# Design review: a nanobody against TonB

The starting design was a 123-residue nanobody modelled against a helix and neighboring loops of the bacterial energy transducer TonB. All structures and binding effects described here were computed, and none is an experimental finding.

Target sequence: MRPPVQATVPAPPAPVPAAPAPAAVPMPQAPDPALEASYRDRIRQAVDAHKHYPRMARRLGVEGRVVLAFTLRADGRLAGVRVAESSGSELLDEAALQAVRDAAPFPPFPEGVGRERWDFTLPLYFALDS

Starting nanobody: QVQLVESGGGLVQAGGSLRLSCAASGATSSLNNMTWFRQAPGKEREFVAAVDLKIGITTYLPSVKGRFTISRDNAKNTVYLQMSSLKPEDTAVYYCGGAVPDPRDPDKQKRYWGQGTQVTVSS

Folding the sequences together gives this model.
Amino acid sequence: MRPPVQATVPAPPAPVPAAPAPAAVPMPQAPDPALEASYRDRIRQAVDAHKHYPRMARRLGVEGRVVLAFTLRADGRLAGVRVAESSGSELLDEAALQAVRDAAPFPPFPEGVGRERWDFTLPLYFALDS
Amino acid sequence: QVQLVESGGGLVQAGGSLRLSCAASGATSSLNNMTWFRQAPGKEREFVAAVDLKIGITTYLPSVKGRFTISRDNAKNTVYLQMSSLKPEDTAVYYCGGAVPDPRDPDKQKRYWGQGTQVTVSS
Repeated sequence: MRPPVQATVPAPPAPVPAAPAPAAVPMPQAPDPALEASYRDRIRQAVDAHKHYPRMARRLGVEGRVVLAFTLRADGRLAGVRVAESSGSELLDEAALQAVRDAAPFPPFPEGVGRERWDFTLPLYFALDS
Repeated sequence: QVQLVESGGGLVQAGGSLRLSCAASGATSSLNNMTWFRQAPGKEREFVAAVDLKIGITTYLPSVKGRFTISRDNAKNTVYLQMSSLKPEDTAVYYCGGAVPDPRDPDKQKRYWGQGTQVTVSS
């Protein structure tokens, strides 16, 4: 008689060591406010650099504030611009619109913003004070 | 320098009329333009009307265009604002401004202000 072959049930495999809990890289729940503030400042500076006081508004002593609303794409292209709050002068309002159009295209959105489009509200001042 | 004195404000019913005056004195030959602004309580000052004193071109706040007329009397150094079809939303202190060129920077102006005149439009 051949000795019986003992069948041993292999022990269950040892549990795979759990990977250490990842240090959660925080997924931004919202865009970084400092990054967005920096980009907004770049946009403000670009628009202000293209602002031109209309000759007839200067001649007439017309001053005011225009609030613009406009949309940028992630590549910095202007998708649209309008007057959100009029200065009370069509001369100043049109000059403000033109400043945004002339400043386009803007810089692309910085990495980490995670937007495809971004809506801006920007006040523009026209003052003649010395 | 230039001094500006407004007059002609008062209480008027809606649909009524007023004429504001702004008398300029002092170095008035230096004035390039005269303006009317208004300020309602708790609101920013708002442009109303202007006249260029060299060639007489005018401009208006769109909401008053056709109701208000700015005019001048060069002999008296006075600018007028004729206000017609007055509405309660025209209630404000009306300020006259007059601007001279800044001798150091032709793109800037020094503006002189009057003390203001109250206009009140009742419904």

Numbering runs sequentially along each chain, without an antibody numbering scheme.

CDR1 and CDR2 gathered around the target helix. Binder Asn33 hydrogen-bonded to the backbone of target Arg59, Asp52 formed a salt bridge with that arginine, and Ala50, Ile57 and Thr59 surrounded target Leu60. In the framework, Phe47 lay against target Val62 and Glu44 paired with target Arg65. CDR3 reached target Arg58, Gly61, Glu63, Leu128 and Ser130.

## 1. Ala99 to Thr

Ala99, in the binder's CDR3, had no steady target contact. Replacing it with threonine improved predicted binding, and this variant became the parent.

Thr99 only grazed target Leu128. Elsewhere, binder Thr35 gained a hydrogen bond to the backbone of target Leu60 and binder Phe37 met target Glu63, while binder Ile57, Asp102 and Asp107 gave up contacts. The slightly larger side chain may have helped by reseating the nanobody.

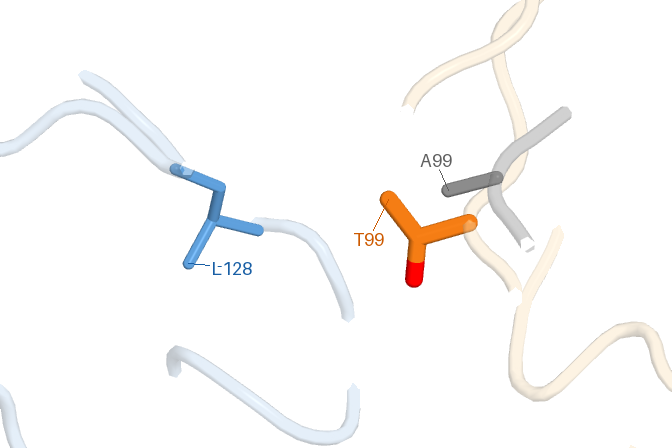
Ala99 to Thr is shown beside target Leu128, with the old side chain gray, the new one orange and the target blue. These views use one predicted model apiece and draw its polar contacts as dashes; some don't hold up in repeat predictions, and the text doesn't count them.

## 2. Thr99 to Leu and Gln109 to Tyr

In the parent's CDR3, Thr99 brushed target Leu128, and Gln109 lightly contacted target Arg58, Asp129 and Ser130. With both replaced, predicted association was strongly disfavored relative to the parent.

The variant could not be placed reliably on TonB. Added bulk may have crowded CDR3, but neither replacement could be blamed alone.

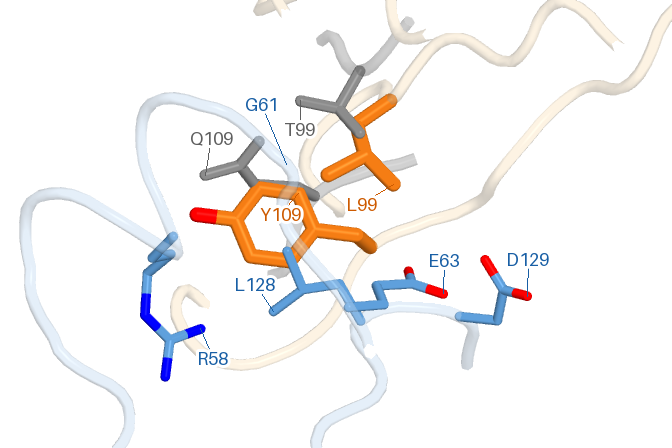
Thr99 to Leu and Gln109 to Tyr are shown with target Arg58, Gly61, Glu63, Leu128 and Asp129.

## 3. Arg111 to Trp

Arg111 of CDR3 hydrogen-bonded to the backbone of target Gly61 and formed a salt bridge with target Glu63. The tryptophan variant was predicted to bind far less strongly than the parent.

No dependable binding arrangement emerged. Tryptophan lacks arginine's charge and flexible reach, so it probably could not serve both the acidic side chain and the loop backbone.

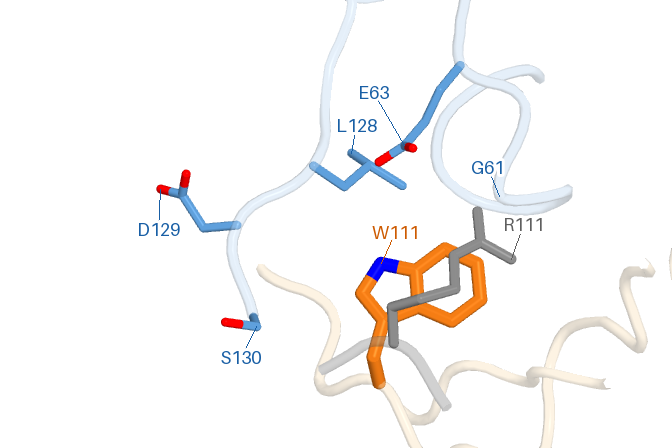
Arg111 to Trp is shown with target Gly61, Glu63 and Leu128 through Ser130.

## 4. Ile57 to Val

Ile57 of CDR2 rested against Met56 in the target helix. The predicted change in binding with valine was essentially none, and the parent was retained.

Val57 lost that contact and only skimmed target Leu60, suggesting that the methionine contact contributed little.

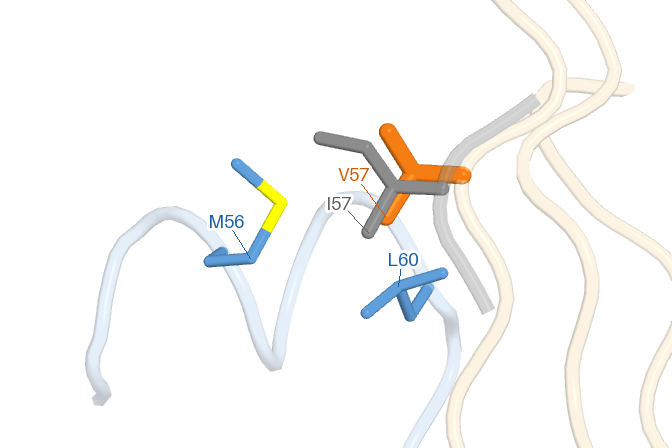
Ile57 to Val is shown with target Met56 and Leu60.

## 5. Arg111 to Asn

Asparagine replaced the binder arginine that engaged target Gly61 and Glu63. This greatly reduced predicted binding relative to the parent.

The variant's position on the target was uncertain. Asparagine can donate hydrogen bonds but is short and neutral, so polarity alone appeared insufficient.

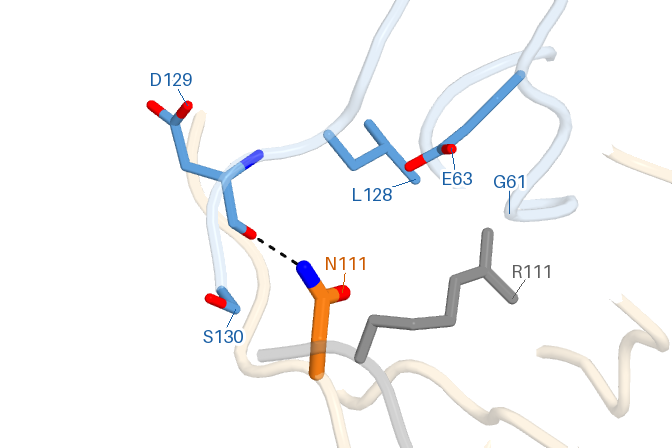
Arg111 to Asn is shown with target Gly61, Glu63 and Leu128 through Ser130.

## 6. Arg111 to Tyr

The same link to target Gly61 and Glu63 was exchanged for tyrosine. For this binder, modelled association was heavily disfavored relative to the parent.

Again no reliable complex was obtained. Tryptophan, asparagine and tyrosine differ widely in size but all lack a positive charge, which pointed to the Glu63 salt bridge, perhaps together with arginine's geometry.

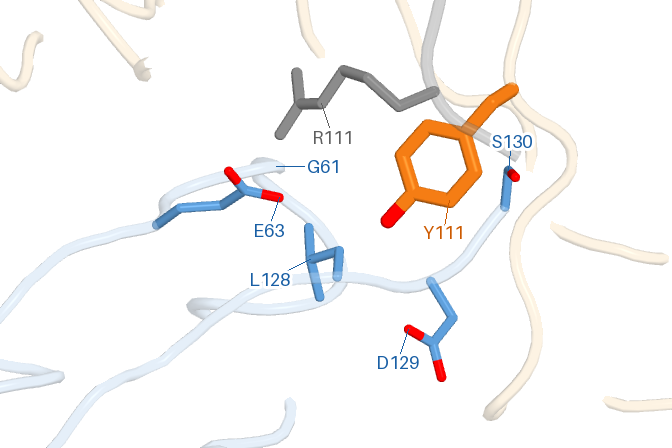
Arg111 to Tyr is shown with target Gly61, Glu63 and Leu128 through Ser130.

## 7. Thr59 to Asp

Binder Thr59, in CDR2, lay against target Leu60. The aspartate variant was predicted to bind about as strongly as the parent and was not carried forward.

Asp59 made glancing contact with target Leu60, Ser89 and Leu91. Binder Phe47 gained contact with target Ser89, while binder Pro62 left target Gly88. These small shifts may have offset each other.

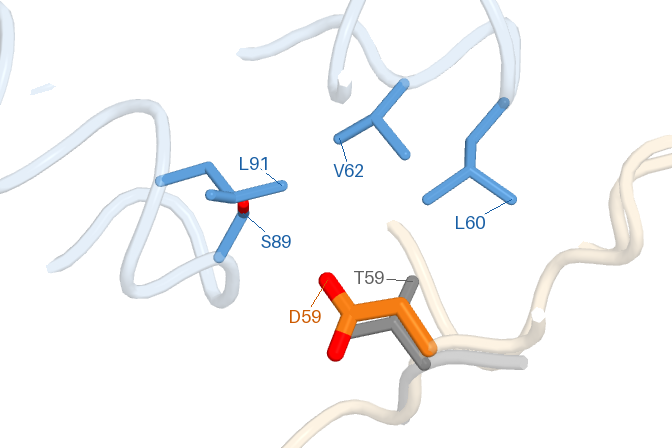
Thr59 to Asp is shown with target Leu60, Val62, Ser89 and Leu91.

## 8. Asn32 to Gln and Ile55 to Leu

Asn32 of CDR1 and Ile55 of CDR2 each only just reached target Arg59. The predicted change in binding for the pair was an increase, and both replacements entered the parent.

Gln32 and Leu55 both settled against Arg59. Binder Thr99 also closed on target Leu128, and binder Gln109 on target Arg58 and Leu128. A longer amide and a differently branched hydrocarbon plausibly fitted the arginine's long side chain better, though their contributions were not separated.

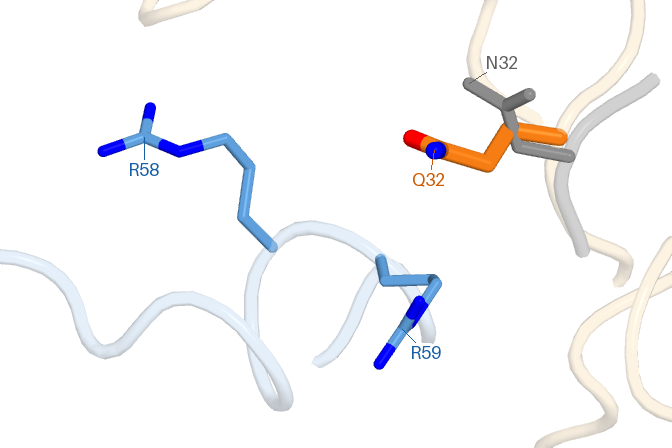
Asn32 to Gln is shown with target Arg58 and Arg59.

## 9. Gln32 to Leu and Gln109 to Arg

Binder Gln32 leaned on target Arg59. Binder Gln109 contacted target Arg58 and Leu128 and shared a backbone hydrogen bond with Ser130. Replacing both reduced predicted binding, and the parent stood.

Leu32 kept only slight contact with Arg59, and binder Thr99 drew away from Leu128. Arg109 still lay against Arg58 and Leu128, but brought like charges together. Repulsion, looser packing or both could have explained the decline.

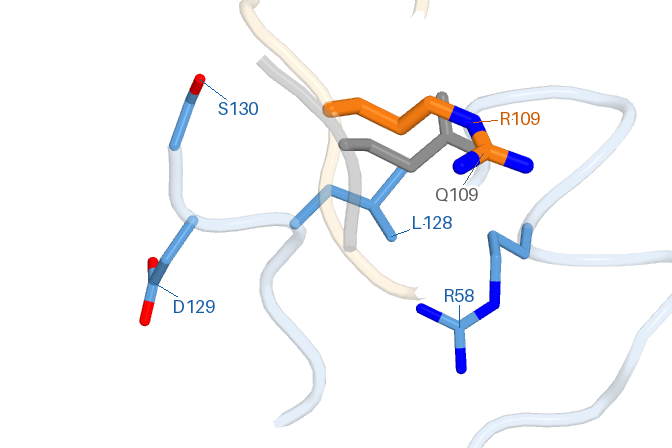
Gln109 to Arg is shown with target Arg58, Leu128, Asp129 and Ser130.

## 10. Met34 to Ile and Lys110 to Glu

Met34 of CDR1 had no steady target contact, and Lys110 of CDR3 grazed target Ser130. For the binder carrying both replacements, predicted association was favored over the parent, and both were kept.

Neither new residue held a target contact. Instead, binder Arg45 gained a salt bridge with target Glu63, and binder Thr35 met target Gly61. Binder Gln109 traded packing against target Arg58 for a hydrogen bond to it and lost its backbone bond with Ser130. The benefit seemed indirect, possibly through loop shape or charge, and could not be assigned to either replacement.

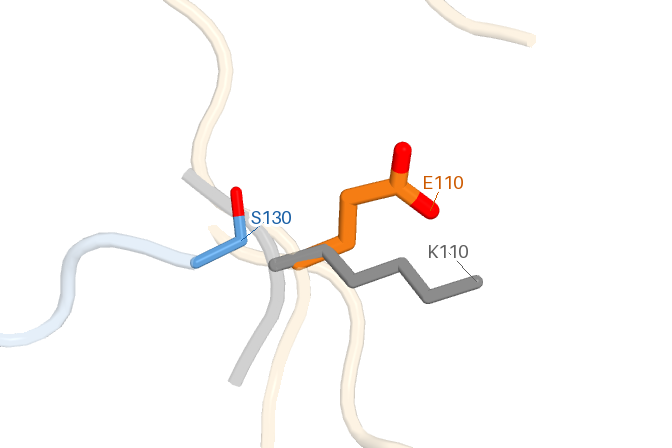
Lys110 to Glu is shown with target Ser130.

## 11. Val51 to Leu

Val51 of CDR2 made marginal contact with target Leu60. The leucine variant was expected to bind about as strongly as the parent, which was retained.

Leu51 touched Leu60 just as lightly, so its extra carbon apparently added nothing to the interface.

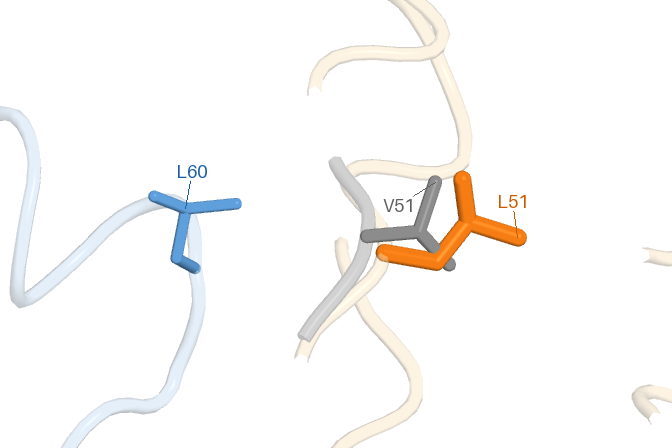
Val51 to Leu is shown with target Leu60.

## 12. Gln32 to Tyr and Glu110 to Lys

Binder Gln32 rested against target Arg59, while binder Glu110 had no steady partner on TonB. The computed change in binding for this pair was a large decrease, and neither replacement was kept.

Tyr32 scarcely reached Arg59, and Lys110 held no target contact. The salt bridge from binder Arg45 to target Glu63 disappeared, and the hydrogen bond from binder Gln109 moved to the backbone of target Arg58. That bridge had arrived and left with Glu110, hinting at an indirect role, although another replacement accompanied it each time.

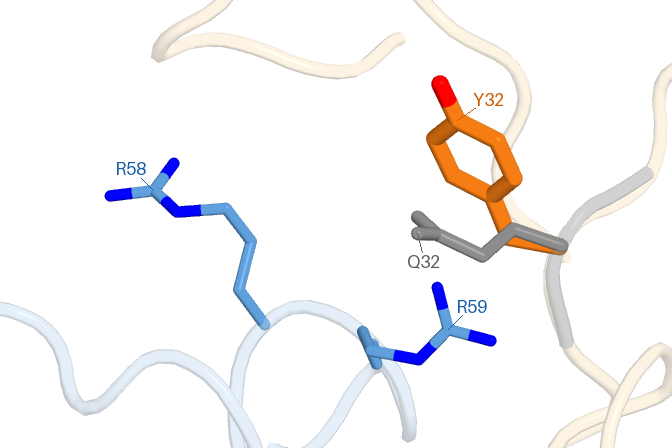
Gln32 to Tyr is shown with target Arg58 and Arg59.

## 13. Thr99 to Arg

In this parent, Thr99 lightly touched target Arg58 and Leu128. Arginine in its place sharply reduced predicted binding.

No trustworthy placement was found. A long cation may have been too bulky here, or been repelled by target Arg58.

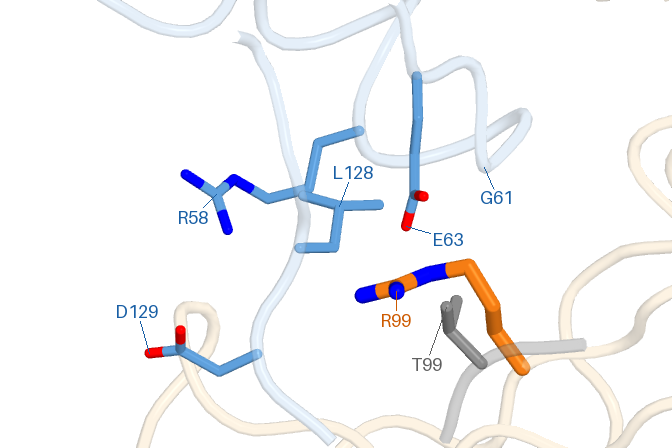
Thr99 to Arg is shown with target Arg58, Gly61, Glu63, Leu128 and Asp129.

## 14. Thr99 to Ala and Lys108 to His

Both CDR3 residues brushed target Arg58, and Thr99 also reached target Leu128. With both replaced, predicted association was strongly disfavored relative to the parent.

Neither new side chain kept a steady target contact, and binder Asn33, Thr35 and Glu44 lost packing against target Arg59, Gly61 and Arg65, respectively. This agreed with threonine's advantage over alanine in the first variant, although His108 may have contributed.

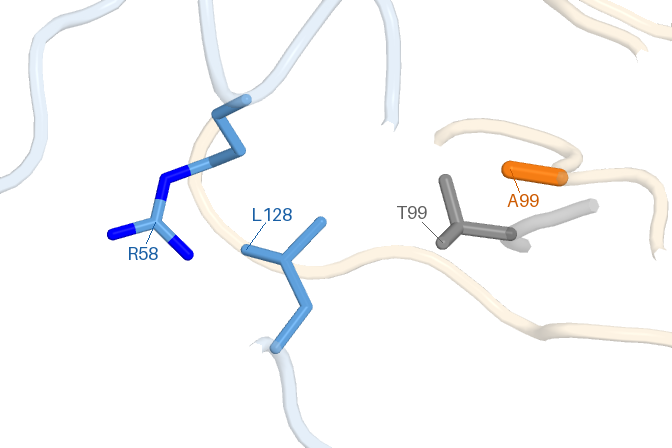
Thr99 to Ala is shown with target Arg58 and Leu128.

## 15. Asn33 to Glu and Ile57 to Val

Binder Asn33 hydrogen-bonded to the backbone of target Arg59 and nestled against Arg59 and Leu60, while binder Ile57 contacted target Met56. The variant was predicted to bind far less strongly than the parent.

Its binding mode was unresolved. Val57 alone had been neutral in an earlier parent, making Glu33 the likelier cause. Glutamate might seem to suit an arginine-rich helix, but its charged side chain cannot donate a hydrogen bond to a backbone carbonyl.

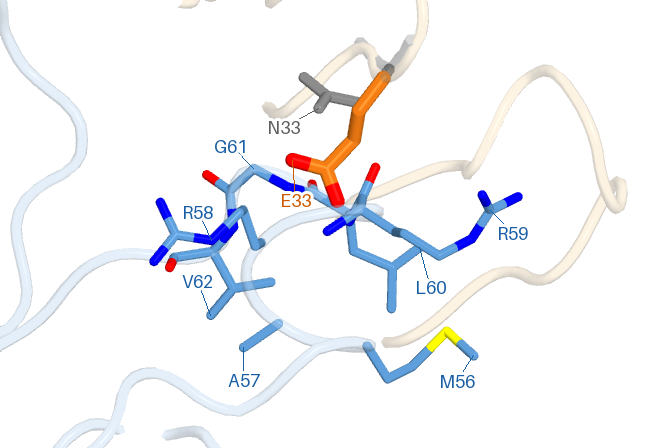
Asn33 to Glu is shown laid onto the parent's pose, with target Met56 through Val62.

## The resulting design

The best design was variant 10, which carried Asn32 to Gln, Met34 to Ile, Ile55 to Leu, Ala99 to Thr and Lys110 to Glu. Its predicted binding was far better than that of the starting design, and its interface was modelled with confidence.

Final sequence: QVQLVESGGGLVQAGGSLRLSCAASGATSSLQNITWFRQAPGKEREFVAAVDLKLGITTYLPSVKGRFTISRDNAKNTVYLQMSSLKPEDTAVYYCGGTVPDPRDPDKQERYWGQGTQVTVSS

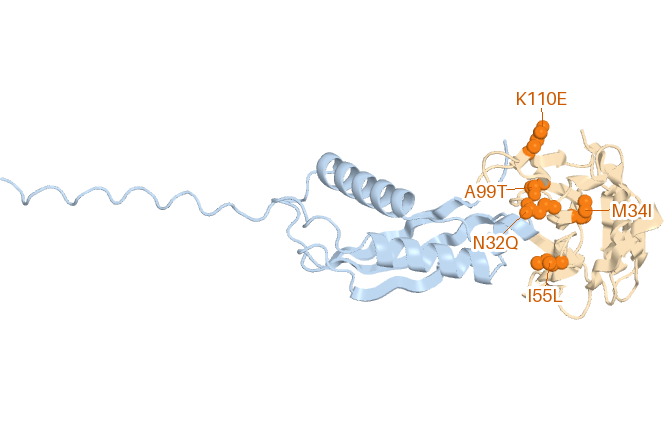
The whole final complex is shown with TonB pale blue, the nanobody pale orange and the side chains that differ from the start as orange spheres.

## What TonB wants from a binder

The predictions most clearly favored arginine at binder position 111, engaging target Gly61 and Glu63. Around target Arg59 and Leu60, they favored a binder that kept Asn33 as a hydrogen-bond donor and combined Gln32 with Leu55. In CDR3, they favored a small threonine at 99 and designs retaining a neutral glutamine at 109. Ile34 and Glu110 helped as a pair without steady target contact. Binder Asp52, Glu44, Arg45, Phe37 and Phe47 supplied salt bridges and aromatic packing, but were never varied.

The predictions argued against neutral residues at 111 and against alanine or arginine at 99. Less certainly, because they came in paired replacements, they disfavored glutamate at 33, leucine or tyrosine at 32, leucine at 99, and arginine or tyrosine at 109. The single replacements at 51, 57 and 59 were tolerated but brought no predicted gain.